The binder covered a surface of 5-hydroxyisourate hydrolase formed by several β-strands and their adjoining loops, where leucines and a tyrosine lay beside histidines and arginines.

Target sequence: MASGMRSPITSHVLDAQRGQPAQGVRVELKRENPSTQSWDFVSTDTTNKDGRAVALLPPGSQVEPGLYVMRFYTQAYFTELDQKSFYPFVEVHFCVDQPSDHYHIPLLLSSHSYTTYRGS

The starting binder was a nanobody of 125 residues: QLQLQESGPGLVKPSETLSLTCTVSGGSTRPIIDAEGWIRQPPGKGLEWIGHIINSESTHYNPSLENRVTISVDTSKNQFSLKLSSVTAADTAVYYCARFLIYYDDGDSYFEYYRGQGTLVTVSS

Predicted structure:
Amino acid sequence: MASGMRSPITSHVLDAQRGQPAQGVRVELKRENPSTQSWDFVSTDTTNKDGRAVALLPPGSQVEPGLYVMRFYTQAYFTELDQKSFYPFVEVHFCVDQPSDHYHIPLLLSSHSYTTYRGS
Amino acid sequence: QLQLQESGPGLVKPSETLSLTCTVSGGSTRPIIDAEGWIRQPPGKGLEWIGHIINSESTHYNPSLENRVTISVDTSKNQFSLKLSSVTAADTAVYYCARFLIYYDDGDSYFEYYRGQGTLVTVSS
Repeated sequence: MASGMRSPITSHVLDAQRGQPAQGVRVELKRENPSTQSWDFVSTDTTNKDGRAVALLPPGSQVEPGLYVMRFYTQAYFTELDQKSFYPFVEVHFCVDQPSDHYHIPLLLSSHSYTTYRGS
Repeated sequence: QLQLQESGPGLVKPSETLSLTCTVSGGSTRPIIDAEGWIRQPPGKGLEWIGHIINSESTHYNPSLENRVTISVDTSKNQFSLKLSSVTAADTAVYYCARFLIYYDDGDSYFEYYRGQGTLVTVSS
């Protein structure tokens, strides 16, 4: 993936239970409407074979500043693997304040734990 | 380059403690997340996550096992270990140690995953 030609918001999901990328996790992106304080749908994507959601926004586009939430449909993922999961889904909230920056929302996932991080 | 090897007894008596060590050889360079942990596969069944320790600090365990399991790290020996107490025949499985290394570079993450070859542990009287 060329640096200047990627979605400004991406995700990467790794499955700690199977030791591999989590393919097939549906991801939903919303932005808070500052006028109504409701959540507006922005996009959806599904993680590819490398566990990446790379098509949430047009490649190379700028991102509207604001408060975002990314929802990962993790229970559905584990259900397709005949495995139990504690979480019905996982949501990660993040702020966008520099339209030209790239925002990467990663998730290390197990049936009963998740970890997210922001690199420096 | 980085390799993991399980070691420990292959036969454990019921009610005793299963104890395994994973020896890490090779190195890594400053990951954001270093998850060292254990998974197992009982005969004829899928993989079961046992737990992991994040950055040698935060332990996360499968709740079905959490009152019986301890994962610990010995950084001076490049080892991490699993102890599972009060075992029964249901704990018979192939046990794997595993390590996720997650790096953040240029606004993206990438990962390395390492898993040992696995060691069969049989719980039998």

Residues are numbered sequentially along each chain, not by an antibody scheme. All structures and binding outcomes were computed, and none was measured.

The nanobody's third complementarity-determining region (CDR3) supplied most of the starting interface. Its Phe100, Ile102 and Phe111 gathered around target Leu14, while its residues 106–109 made polar contacts with the arginines and histidines. Ile32 and Ile33 of CDR1 rested on target Tyr117. This design served as the current lead until a mutant surpassed it.

## Mutant 1: Phe100→Asn

When Phe100→Asn was introduced into CDR3, predicted binding stayed about the same. The phenylalanine had touched target Leu14, Asp15, Ala16, Gly19 and Leu108, and the smaller asparagine still reached Ala16 and both leucines. Binder Ile102 lost contact with those leucines, while binder Tyr104 gained target Pro106. An aromatic ring thus appeared dispensable at position 100. The mutation was not retained.

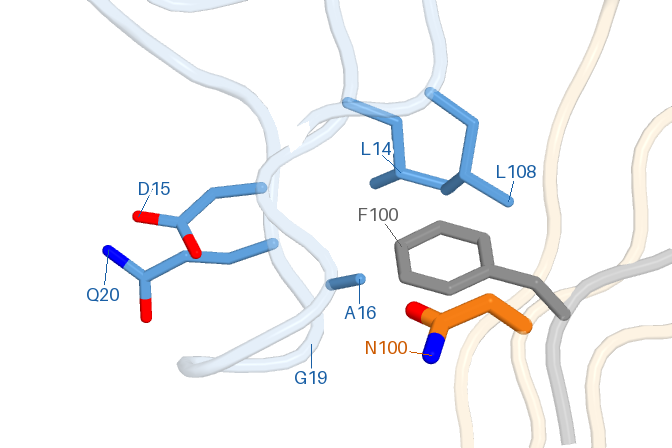
Phe100→Asn beside target Leu14, Ala16 and Leu108, with the old side chain in gray, the new one in orange and target residues in blue. Here and below, any dashes link polar atoms that lie close in one sampled model; some don't hold up in repeat predictions, and the text doesn't count them.

## Mutant 2: Ile54→Leu and Asp108→Glu

Judged against the current lead, Ile54→Leu in CDR2 and Asp108→Glu in CDR3 conferred improved predicted binding. The isoleucine had only grazed the target, whereas leucine settled against its Thr115. The aspartate had formed a salt bridge with target Arg52. Glutamate, one methylene longer, bridged both Arg52 and Arg6 and hydrogen-bonded to target Thr10 and His102. These gains presumably outweighed the loss of contact between binder His60 and target Ser113. Either mutation could have been responsible, and both were carried forward.

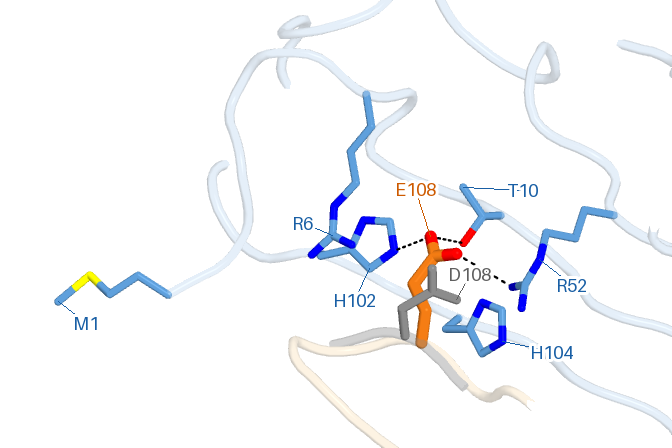
Asp108→Glu among target Arg6, Thr10, Arg52, His102 and His104.

## Mutant 3: Ile33→Thr and Tyr113→Asp

Compared with the current lead, the binder carrying Ile33→Thr in CDR1 and Tyr113→Asp in CDR3 showed a large loss of predicted affinity. The isoleucine had lain against target Tyr117, and the tyrosine against target Gly19. Smaller, more polar side chains may have weakened both patches, but the mutant could not be placed reliably on the target, so its contacts remained unknown. Both mutations were discarded.

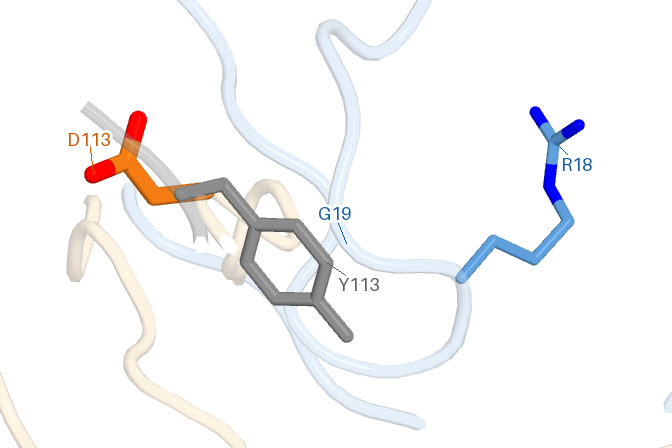
Tyr113→Asp near target Arg18 and Gly19, with the mutant superimposed on the earlier design's pose.

## Mutant 4: Ser109→Asp

Once Ser109→Asp was made in CDR3, the nanobody was predicted to bind better. Serine had hydrogen-bonded to target His12 and His104 and, through its backbone, to Arg52. Aspartate kept these partners, added a hydrogen bond to target Tyr117, and fitted closely against His12 and Tyr117. A carboxylate probably suited this cluster of potential hydrogen-bond donors, even though binder Glu108 gave up its bond to target His102. This mutant became the current lead.

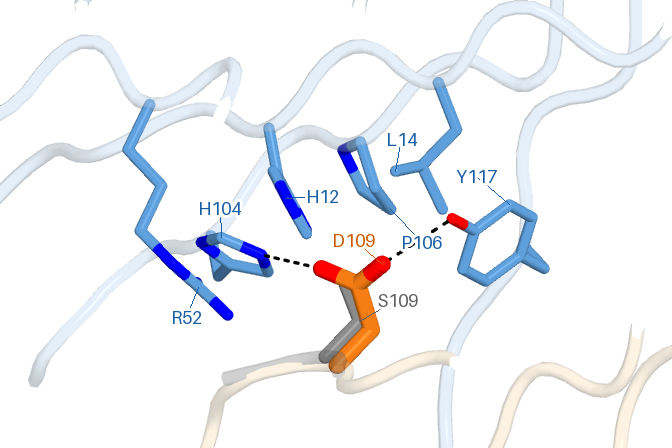
Ser109→Asp among target His12, Arg52, His104 and Tyr117.

## Mutant 5: Ala35→Leu and Phe100→Met

With Ala35→Leu in CDR1 and Phe100→Met in CDR3 in place, predicted binding rose. Alanine had made no consistent contact, but leucine reached target Ala16 and Leu108. Methionine kept the phenylalanine's contact with target Gly19 while relinquishing Leu14 and Leu108, and binder Ile33 now touched target Leu108 as well. CDR1 seemed to have taken over some nonpolar packing from CDR3, although the two mutations' contributions could not be separated. Both were kept.

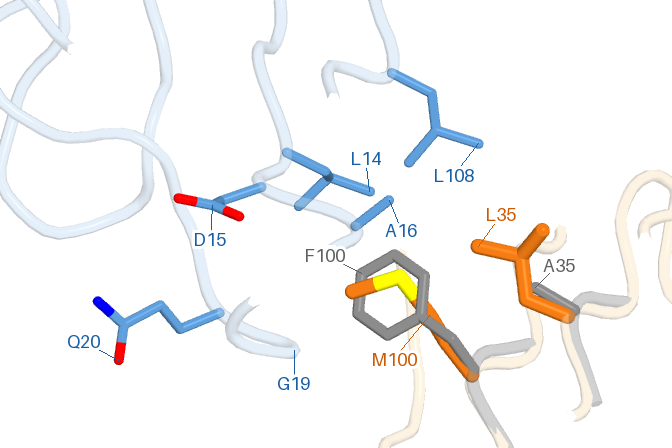
Phe100→Met and Ala35→Leu near target Leu14, Ala16, Gly19 and Leu108.

## Mutant 6: Met100→Asn and Glu108→Tyr

When Met100→Asn and Glu108→Tyr were introduced into CDR3, modelled binding weakened sharply. Asparagine exchanged contact with target Gly19 for a hydrogen bond to the backbone of Ala16. Tyrosine leaned on target Arg6 but, being uncharged, could not replace the salt bridges to Arg6 and Arg52. Because asparagine had been tolerated in mutant 1, the tyrosine was the likelier cause, although the surrounding sequence had since changed. Neither mutation was retained.

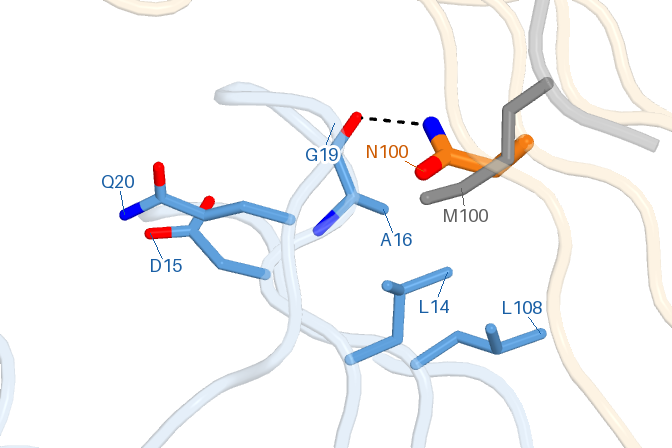
Met100→Asn beside target Leu14, Ala16 and Gly19.

## Mutant 7: His60→Thr and Glu108→Asp

Judged against the current lead, His60→Thr in CDR2 and Glu108→Asp in CDR3 conferred essentially no change in predicted binding. Threonine touched target Ser113, as histidine did in the current lead. Aspartate lost the salt bridge to target Arg6, but kept the one to Arg52 and hydrogen-bonded to target His104, which may have compensated. The current lead stayed as it was.

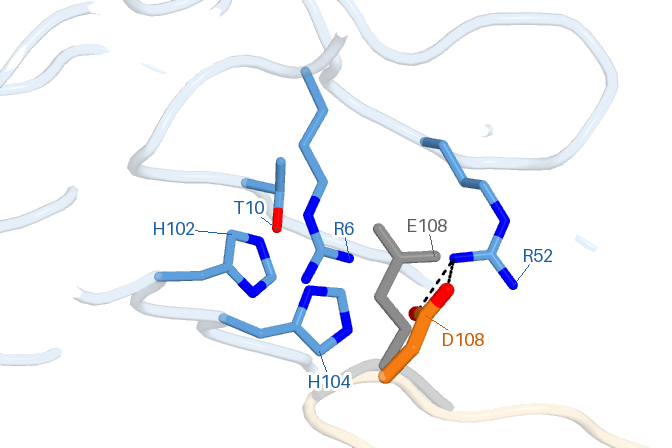
Glu108→Asp near target Arg6, Arg52 and His104.

## Mutant 8: Glu108→Asp

In comparison to the current lead, the binder carrying Glu108→Asp alone showed no appreciable change in predicted affinity. The shorter CDR3 side chain again paired with target Arg52 and His104 while giving up Arg6. Either acid therefore served in this background, a reason not to credit the gain in mutant 2 to glutamate alone. Glutamate remained in the current lead.

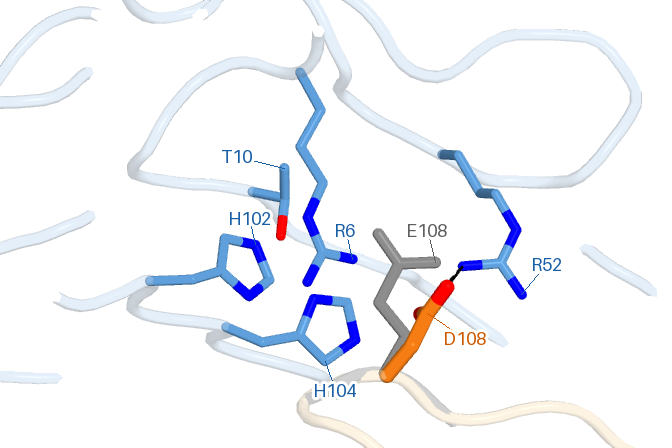
Glu108→Asp among target Arg6, Thr10, Arg52, His102 and His104.

## Mutant 9: Asp109→Ile

When Asp109→Ile was made in CDR3, the nanobody was predicted to bind far worse. Isoleucine preserved the backbone hydrogen bond to target Arg52 and lay against target His104 and Tyr117, but the hydrogen bonds to those two residues and His12 disappeared. Binder Leu35 also lost its packing. A hydrocarbon side chain probably left the target's polar groups without partners, and the mutation was dropped.

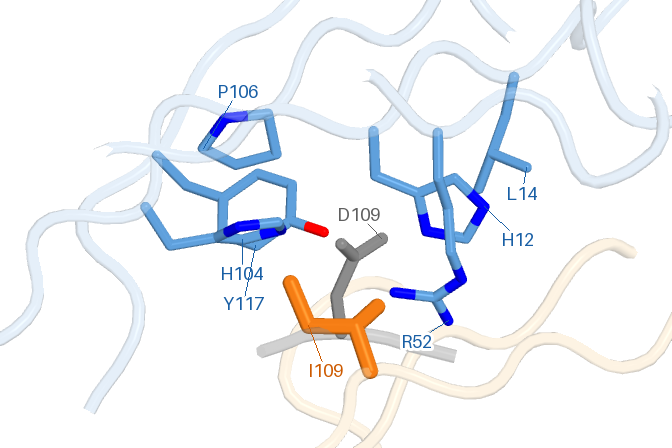
Asp109→Ile among target His12, Arg52, His104 and Tyr117.

## Mutant 10: His52→Tyr and Ile102→Tyr

With His52→Tyr in CDR2 and Ile102→Tyr in CDR3 in place, computed binding fell steeply. The histidine had only brushed target Ala16, and its replacement hydrogen-bonded to target Ser113. At binder position 102, tyrosine kept target Leu14 and Leu108 but traded Tyr117 for Pro106. Meanwhile, binder Ile33 lost target Tyr117, and binder Leu35 lost target Ala16 and Leu108. One or both of the bulkier residues may have displaced CDR1. Neither was kept.

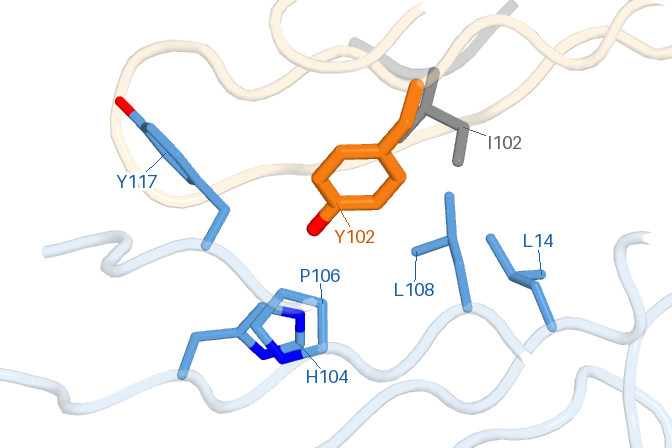
Ile102→Tyr beside target Leu14, Pro106, Leu108 and Tyr117.

## Mutant 11: Met100→Ser

Introducing Met100→Ser into CDR3 greatly weakened predicted binding. Methionine had rested on target Gly19, whereas serine scarcely reached Ala16. Serine was perhaps too small to fill a space where phenylalanine, methionine and even asparagine had made contact. The contacts did not fully explain so large a loss, especially as binder Asp109 gained a salt bridge to target Arg52. Methionine was retained.

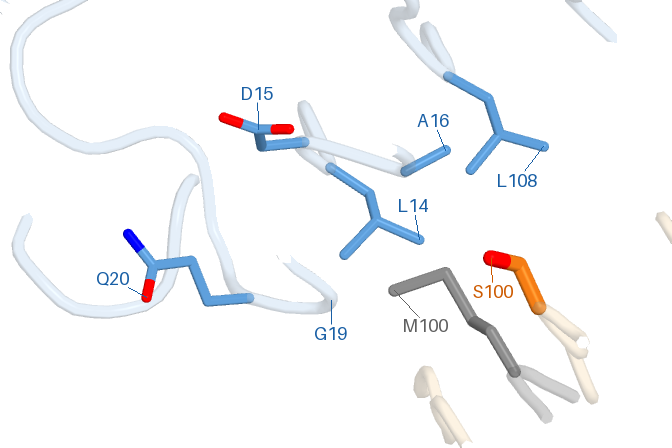
Met100→Ser near target Leu14, Ala16 and Gly19.

## Mutant 12: Phe111→Tyr and Tyr113→Gly

Relative to the current lead, the CDR3 mutations Phe111→Tyr and Tyr113→Gly conferred greatly diminished predicted binding. The phenylalanine had covered target Leu14, Gln20 and Pro21, while its replacement touched Leu14 and His12. Glycine left target Gly19 almost uncovered, and binder Ile102 lost target Leu14. Reduced packing and a more flexible loop were plausible causes. As in mutant 3, removal of binder Tyr113 accompanied a large loss, but neither mutant isolated its effect. The pair was discarded.

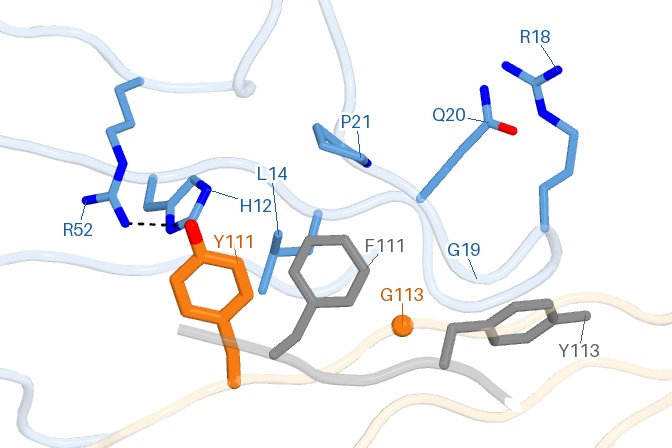
Phe111→Tyr and Tyr113→Gly near target His12, Leu14, Gly19, Gln20 and Pro21.

## Mutant 13: Met100→Thr

Compared with the current lead, the binder carrying Met100→Thr in CDR3 showed a loss of predicted affinity, though less than with serine. Threonine made only glancing contact with target Gly19, where methionine had packed, and binder Ile33 lost target Leu108. The result was consistent with a short side chain underfilling this position, and the mutation was not kept.

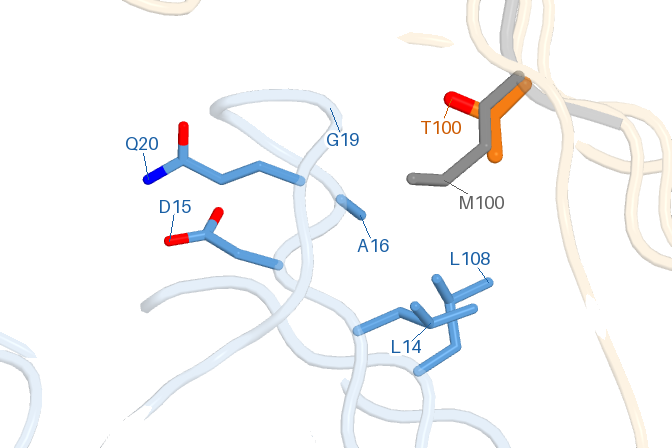
Met100→Thr near target Ala16, Gly19 and Leu108.

## Mutant 14: Gly107→Arg

Once Gly107→Arg was made in CDR3, the nanobody was expected to bind much worse. The glycine backbone had hydrogen-bonded to target His102. With arginine, the backbone bonded instead to target Arg6, and the two positive side chains lay close together. Repulsion was a likely cause, possibly compounded by the loss of glycine's backbone freedom. Glycine was retained.

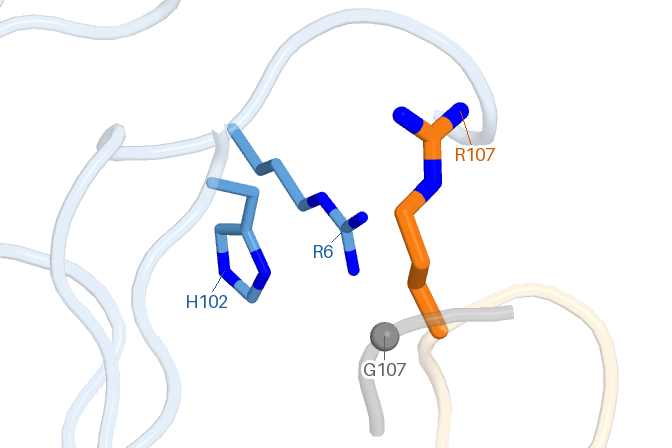
Gly107→Arg beside target Arg6 and His102.

## Mutant 15: Asp109→Tyr

With Asp109→Tyr in place in CDR3, predicted binding fell sharply. The hydrogen bonds to target His12, His104 and Tyr117 were lost, and the ring lay against target His104, Tyr117, Gly119 and Ser120. The binder shifted on the target, and its Tyr104 parted from target His104 and Tyr117. Tyrosine appeared too bulky for this polar site and, like isoleucine, failed to reproduce aspartate's bonding. The mutation was dropped.

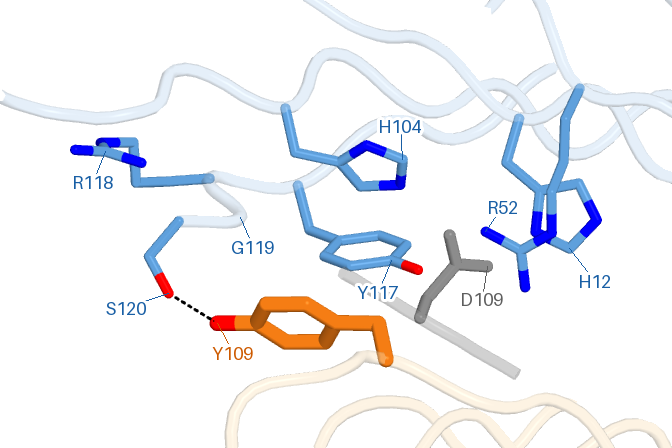
Asp109→Tyr among target His12, His104, Tyr117, Gly119 and Ser120.

## The resulting design and the target's preferences

The best design was mutant 5, which carried Ala35→Leu, Ile54→Leu, Phe100→Met, Asp108→Glu and Ser109→Asp and was predicted to bind far better than the starting nanobody.

Final sequence: QLQLQESGPGLVKPSETLSLTCTVSGGSTRPIIDLEGWIRQPPGKGLEWIGHILNSESTHYNPSLENRVTISVDTSKNQFSLKLSSVTAADTAVYYCARMLIYYDDGEDYFEYYRGQGTLVTVSS

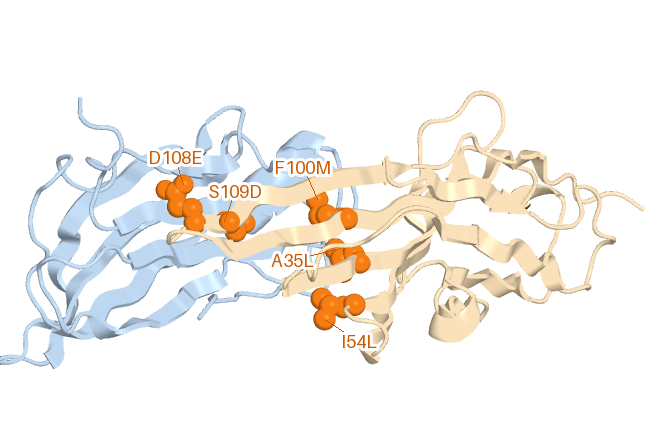
The final complex, with the target in pale blue, the binder in pale orange and side chains that differ from the start as orange spheres.

The predictions favored two adjacent acidic residues in CDR3. The clearest case was binder Asp109, which hydrogen-bonded to target His12, His104 and Tyr117 and outperformed serine, isoleucine and tyrosine. Binder position 108 accepted either glutamate or aspartate opposite target Arg52.

Beside this polar center, the favored design spread nonpolar side chains across the target. Binder Ile33, Leu35, Ile102 and Phe111 together covered target Leu14, Ala16, Pro21, Leu108 and Tyr117, while binder Met100 and Tyr113 covered target Gly19. Except at position 100, the evidence for these residues came from paired mutations and was less certain.

The predictions argued against a positive charge at binder position 107, a hydrophobic or bulky residue at 109, and serine or threonine at 100. More tentatively, they disfavored removing the acid at 108, enlarging Ile102, or trimming Ile33 or Tyr113.